# An antibody Fv against ribosomal protein uL29

The starting design is an antibody Fv modelled against a largely helical surface of large ribosomal subunit protein uL29, from the Patescibacteria group. Every structure and outcome here comes from a computational prediction, and no binding was measured.

Target: MKGKISEFRAKSISELEREIQELRKDIAKLRLEVKVNPPKDSNMMMKKRKQLAILSTILGEKREIEKLKQNSKED

Starting design: VH: EVQLVQSGAEVKKPGASVKVSCKASGYTFTDFPMHWVRQAPGQGLEWIGGIFPEDGFIIYRRKFQGRVTMTADTSTSTVYMELSSLRSEDTAVYYCARLGLLLGAYWGQGTLVTVSS VL: DVQVTQSPSSLSASVGDRVTITCRSSQSFYDEDDSSTVSWYLHKPGKAPQLLIYEASKRASGVPDRFSGSGSGTDFTLTISSLQPEDFATYYCMQYLDGEYTFGQGTKVEIK

Numbering is sequential along each chain, and antibody residues are marked heavy or light. Heavy L101 rests on target I5, T57 and I58, and heavy L101 to L103 make backbone hydrogen bonds with target E61. Heavy F52 and F57 lie along target R49 to S56, while light Y96 covers target I5 and I54. Salt bridges include heavy R98 to target E64 and light E55 to target R9.

## Trial 1: light G to P at position 99

Q: Light G99 grazes target K50, A53 and I54. What happens with rigid proline here?

A: Predicted binding is unchanged, and the starting design remains the incumbent. The variant cannot be placed reliably, so its contacts are unknown.

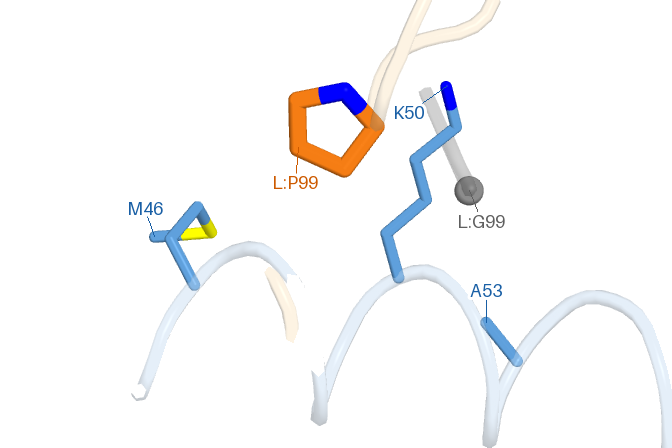
Light G to P at position 99, old residue gray and new orange, with target M46, K50 and A53 in blue. Each close-up shows one of several predicted models, with close polar atoms joined by dashes; the text follows the consensus of the predictions, so the two can differ.

## Trial 2: heavy L to A at position 103

Q: Heavy L103 lies against target E61, E64 and I65. Does trimming it to alanine matter?

A: The incumbent stays, with predicted binding much the same. Leucine's bulk may be dispensable, though the variant's pose is too uncertain to interpret.

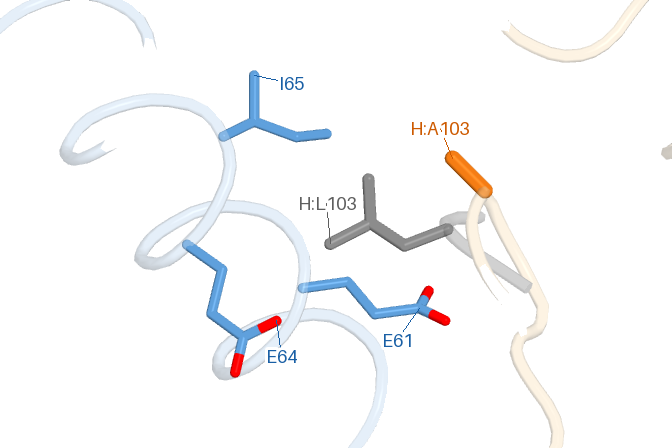
Heavy L to A at position 103, with target E61, E64 and I65.

## Trial 3: heavy L to I at position 102

Q: Heavy L102 contacts target R9 and E61, with a backbone hydrogen bond to the latter. How does its isomer fare?

A: Predicted binding is greatly improved, making this the incumbent. Isoleucine keeps the backbone bond and the contact with target R9. Light D98 gains a salt bridge to target K50, which heavy I59 no longer touches. These modest changes do not explain so large a gain.

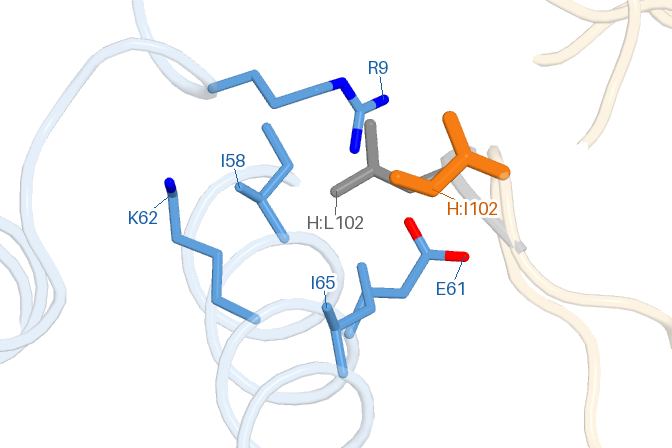
Heavy L to I at position 102, with target R9, I58 and E61.

## Trial 4: heavy E to Y at position 54

Q: Heavy E54 forms a salt bridge with target R63. What comes of exchanging its charge for an aromatic ring?

A: The replacement improves predicted binding and is carried forward. In a shifted pose, tyrosine hydrogen-bonds to target R24 and lies against target R24 and L52. Heavy D55 leaves target R24 for R49, while heavy F32 reaches target T57 and heavy F52 reaches target L52. A ring with a polar tip plausibly suits this mixed leucine and arginine surface.

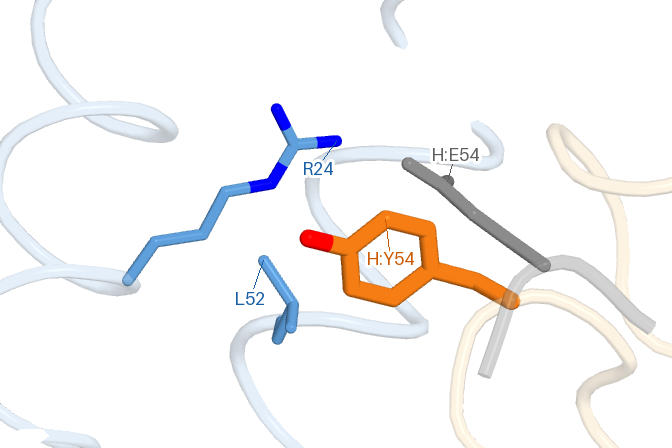
Heavy E to Y at position 54, with target R24 and L52 and the earlier binder overlaid on the new pose.

## Trial 5: heavy D to I at position 55

Q: Heavy D55 now holds target R49 through a salt bridge and a backbone hydrogen bond. What does nonpolar isoleucine do?

A: Predicted binding is sharply reduced, so aspartate stays. Isoleucine settles against target R24 and L52, the pose moves, and heavy Y54 loses its hydrogen bond to target R24. The new packing probably cannot repay the lost polar interactions.

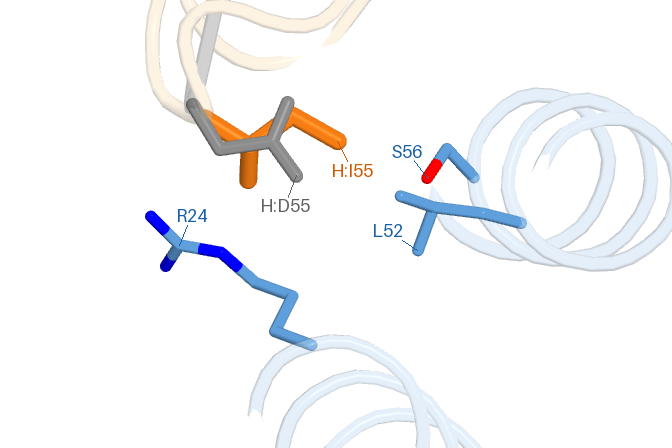
Heavy D to I at position 55, with target R24, L52 and S56 and the earlier binder overlaid on the new pose.

## Trial 6: light E to Y at position 32 and D to G at position 98

Q: Light E32 skims target M1 and K4, while light D98 engages target K50 through packing, a backbone hydrogen bond and a salt bridge. What if they become tyrosine and glycine?

A: Predicted binding is essentially unchanged, and neither is kept. Tyrosine finds no consistent partner, and glycine only brushes target K50. The salt bridge may contribute little, although the replacements could offset each other.

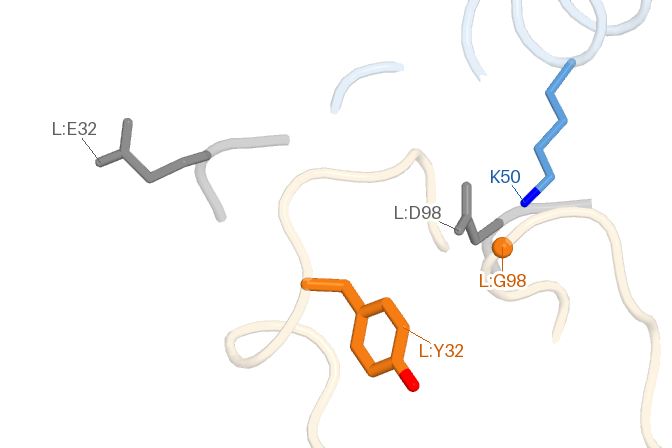
Light E to Y at position 32 and D to G at position 98, with target K50 and the earlier binder overlaid on the new pose.

## Trial 7: heavy D to N at position 31

Q: Heavy D31 has a backbone hydrogen bond with target S56. How does neutral asparagine compare?

A: The incumbent stands, as predicted binding is about the same. Asparagine makes only glancing contact with target S56, T57 and R63, suggesting that neither the charge nor that bond is crucial.

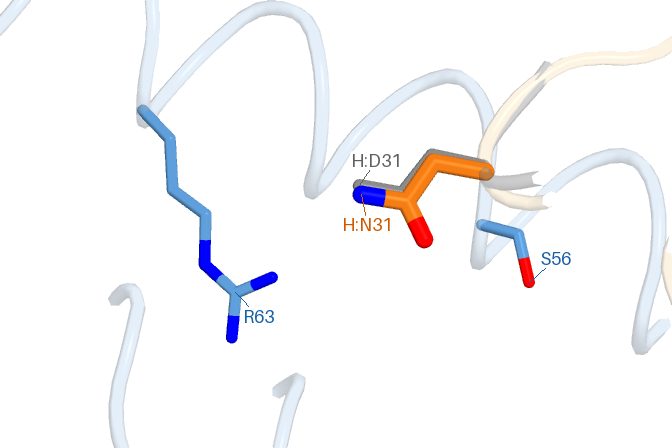
Heavy D to N at position 31, with target S56 and R63.

## Trial 8: heavy L to D at position 101 and light S to Q at position 36

Q: Heavy L101 nestles among target I5, I54, T57 and I58, and light S36 just reaches target I5. What follows from aspartate and glutamine here?

A: Predicted binding is greatly reduced, and the pair is dropped. No reliable pose emerges. Burying a charge among isoleucines is a likely cost, but the glutamine's share cannot be separated.

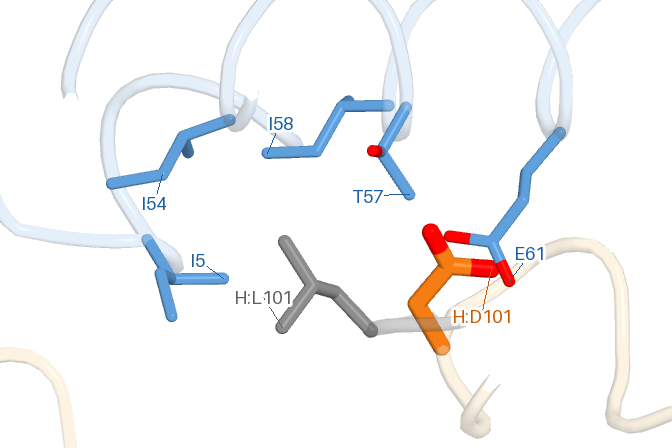
Heavy L to D at position 101, overlaid on the earlier pose, with target I5, I54, T57 and I58.

## Trial 9: heavy L to D at position 103 and G to S at position 104

Q: Heavy L103 touches target E61, E64 and I65, while heavy G104 scarcely meets target E61. How do aspartate and serine fare?

A: Together they improve predicted binding and join the incumbent. Aspartate retains the backbone hydrogen bond to target E61, despite bringing like charges close. Serine fits against that glutamate, adding side-chain and backbone hydrogen bonds, and light S36 gains hydrogen bonds to target S6 and R9. The richer network may outweigh the repulsion, though neither replacement can be credited alone.

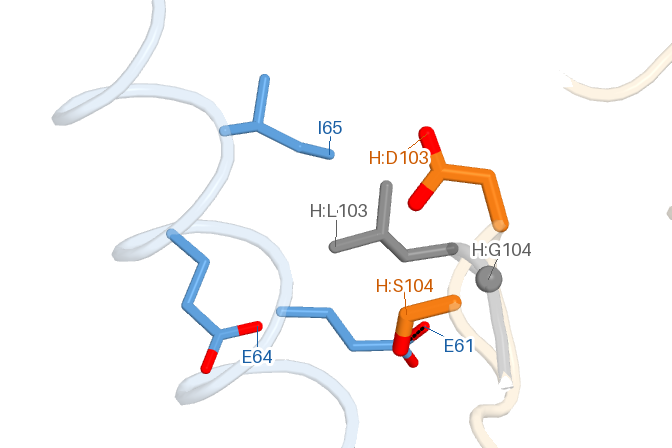
Heavy L to D at position 103 and G to S at position 104, with target E61, E64 and I65.

## Trial 10: heavy F to D at position 52

Q: Heavy F52 covers target L52, A53 and S56. What does aspartate bring, with target R24 nearby?

A: A large reduction in predicted binding leaves phenylalanine in place. Aspartate forms a salt bridge with target R24 and a hydrogen bond with target S56, but the ring's packing disappears, and heavy Y54 also loses target L52. Covering this nonpolar patch appears to matter more than the added polar bonds.

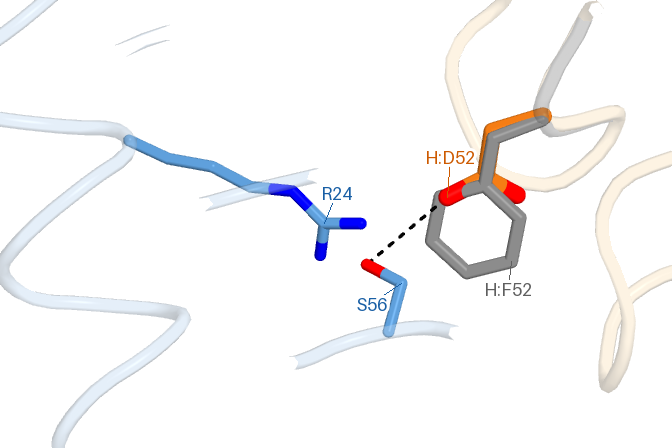
Heavy F to D at position 52, with target R24 and S56 and the earlier binder overlaid on the new pose.

## Trial 11: heavy G to L at position 56

Q: Heavy G56 lightly touches target R49. Does adding leucine's bulk make a difference?

A: Predicted binding is unchanged, and glycine stays. Leucine also only grazes target R49, so this position probably lies at the rim of the interface.

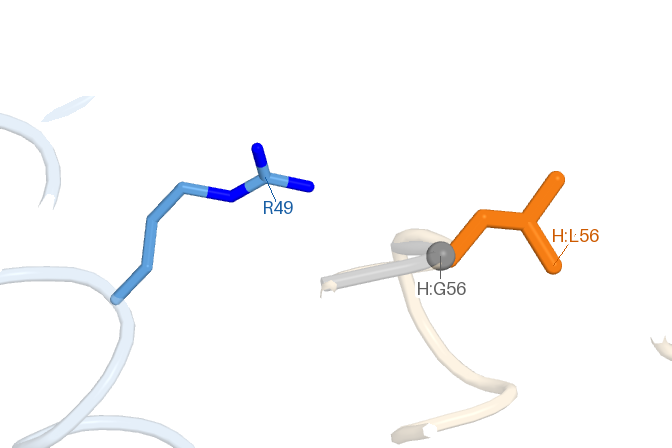
Heavy G to L at position 56, with target R49.

## Trial 12: heavy P to A at position 33

Q: Heavy P33 makes faint contact with target A53 and T57. What happens when alanine frees the backbone from proline's ring?

A: Predicted binding holds level, and the incumbent is retained. Alanine gains a backbone hydrogen bond to target T57 while heavy L101 loses contact with that residue, so the effects may cancel.

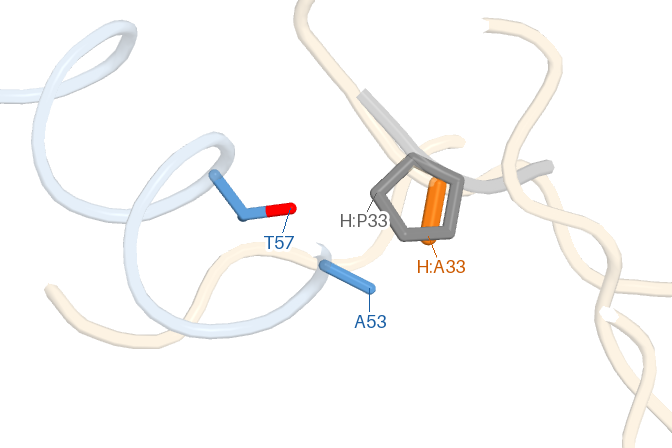
Heavy P to A at position 33, with target A53 and T57.

## Trial 13: heavy D to T at position 31

Q: Heavy D31 still has its backbone hydrogen bond with target S56. What about branched, uncharged threonine?

A: With predicted binding unchanged, aspartate remains. Threonine preserves the backbone bond. Taken with the asparagine result, this suggests that the side chain here matters little.

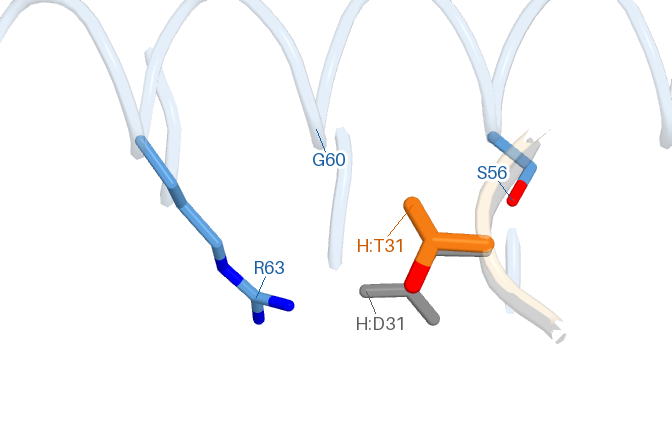
Heavy D to T at position 31, with target S56, G60 and R63.

## Trial 14: light Y to W at position 96

Q: Light Y96 leans on target I5 and I54. How does a larger aromatic group do?

A: Predicted binding is about the same, so tyrosine stays. Tryptophan covers the same isoleucines. Light T37 gains a hydrogen bond to target R9 as light S36 loses its bonds to target S6 and R9. Either aromatic seems adequate for this patch.

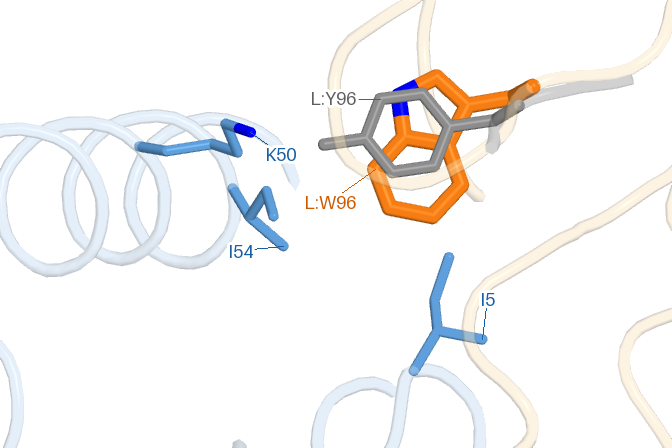
Light Y to W at position 96, with target I5, K50 and I54.

## Trial 15: heavy L to N at position 101 and I to L at position 102

Q: Heavy L101 sits against target I54, T57 and I58, and heavy I102 against target R9 and E61. What results from asparagine and leucine?

A: The pair strongly reduces predicted binding and is discarded. The pose is too uncertain to read. As in trial 8, a polar residue at heavy position 101 would face nonpolar surface, a plausible cause that this trial alone cannot isolate.

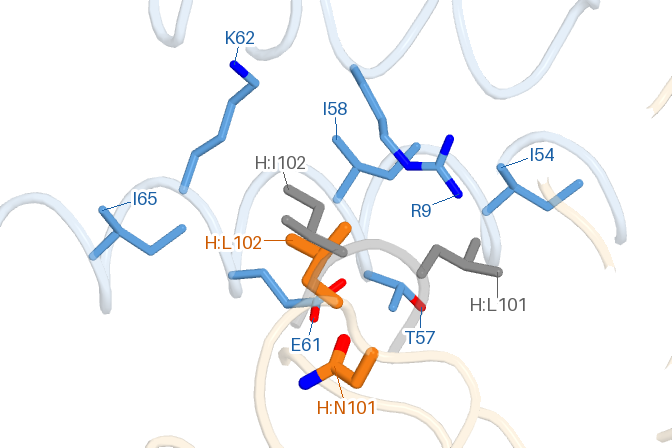
Heavy L to N at position 101 and I to L at position 102, overlaid on the earlier pose, with target R9, I54, I58 and E61.

## Trial 16: heavy I to T at position 102 and light D to N at position 98

Q: Heavy I102 presses on target R9 and E61, and light D98 has a salt bridge with target K50. What do threonine and asparagine change?

A: Predicted binding is reduced, and the incumbent stays. Threonine keeps its neighbours and adds a hydrogen bond to target E61, but heavy D103 and S104 lose their backbone bonds to that glutamate. Asparagine trades the salt bridge for hydrogen bonds to target K50. Since trial 6 tolerates losing that bridge, the disturbed heavy loop is the likelier cause, though this is not isolated.

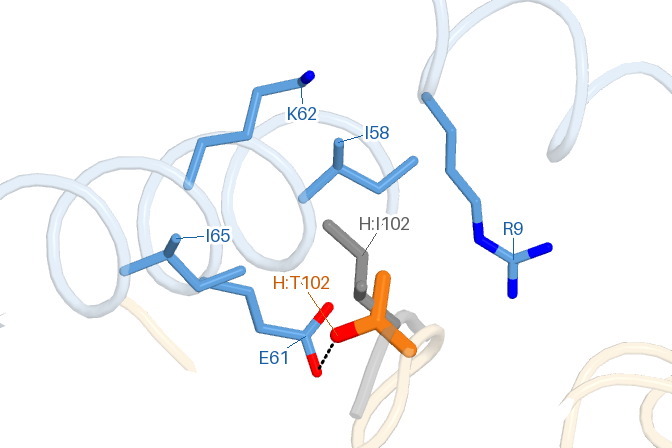
Heavy I to T at position 102, with target R9, I58 and E61.

## Trial 17: heavy I to L at position 102

Q: Heavy I102 contacts target R9 and E61, with a backbone hydrogen bond to the latter. What if it alone returns to leucine?

A: Predicted binding is essentially unchanged, and isoleucine is kept. Leucine makes the same contacts, although light D34 loses target G3. This points to the asparagine as the main problem in trial 15. It also suggests that isoleucine's advantage in trial 3 depends on the surrounding sequence, which has since changed.

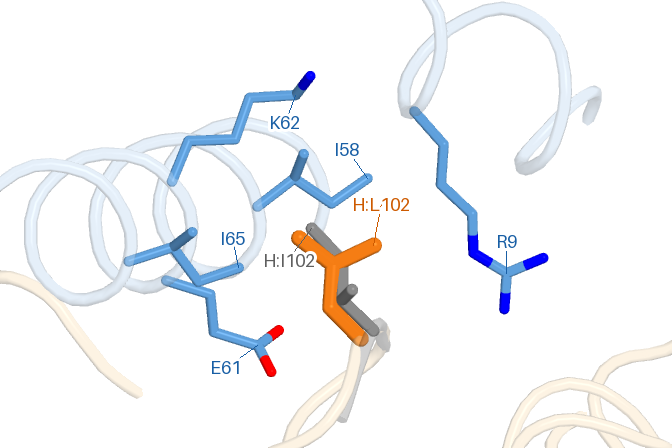
Heavy I to L at position 102, with target R9, I58 and E61.

## The final design and what the target wants

The best design is the incumbent from trial 9, with predicted binding greatly improved over the start. Its replacements are all in the heavy chain: E to Y at position 54, L to I at position 102, L to D at position 103 and G to S at position 104.

Final design: VH: EVQLVQSGAEVKKPGASVKVSCKASGYTFTDFPMHWVRQAPGQGLEWIGGIFPYDGFIIYRRKFQGRVTMTADTSTSTVYMELSSLRSEDTAVYYCARLGLIDSAYWGQGTLVTVSS VL: DVQVTQSPSSLSASVGDRVTITCRSSQSFYDEDDSSTVSWYLHKPGKAPQLLIYEASKRASGVPDRFSGSGSGTDFTLTISSLQPEDFATYYCMQYLDGEYTFGQGTKVEIK

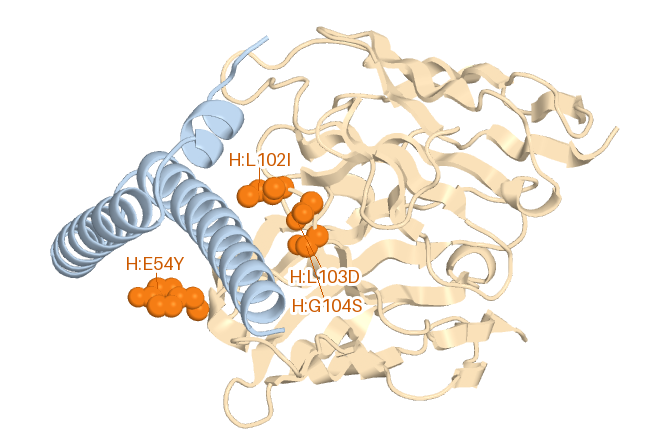
The final complex, with the target pale blue, the binder pale orange and side chains that differ from the start as orange spheres.

The predictions favor nonpolar cover over the target helix from L52 to I58: leucine at heavy 101, phenylalanine at heavy 52, and tyrosine or tryptophan at light 96. Beside that patch, they favor tyrosine at heavy 54 against target R24 and L52, and aspartate at heavy 55 paired with target R49.

They also favor a heavy loop that surrounds target E61 with hydrogen bonds, using isoleucine or leucine at 102 followed by the aspartate and serine pair. Heavy 31, 33 and 56 tolerate the replacements tried, without gain.

For predicted binding, the things to avoid are polar or charged side chains at heavy 101, an acid at heavy 52, a nonpolar substitute for heavy D55, and changes that loosen the backbone bonds around target E61.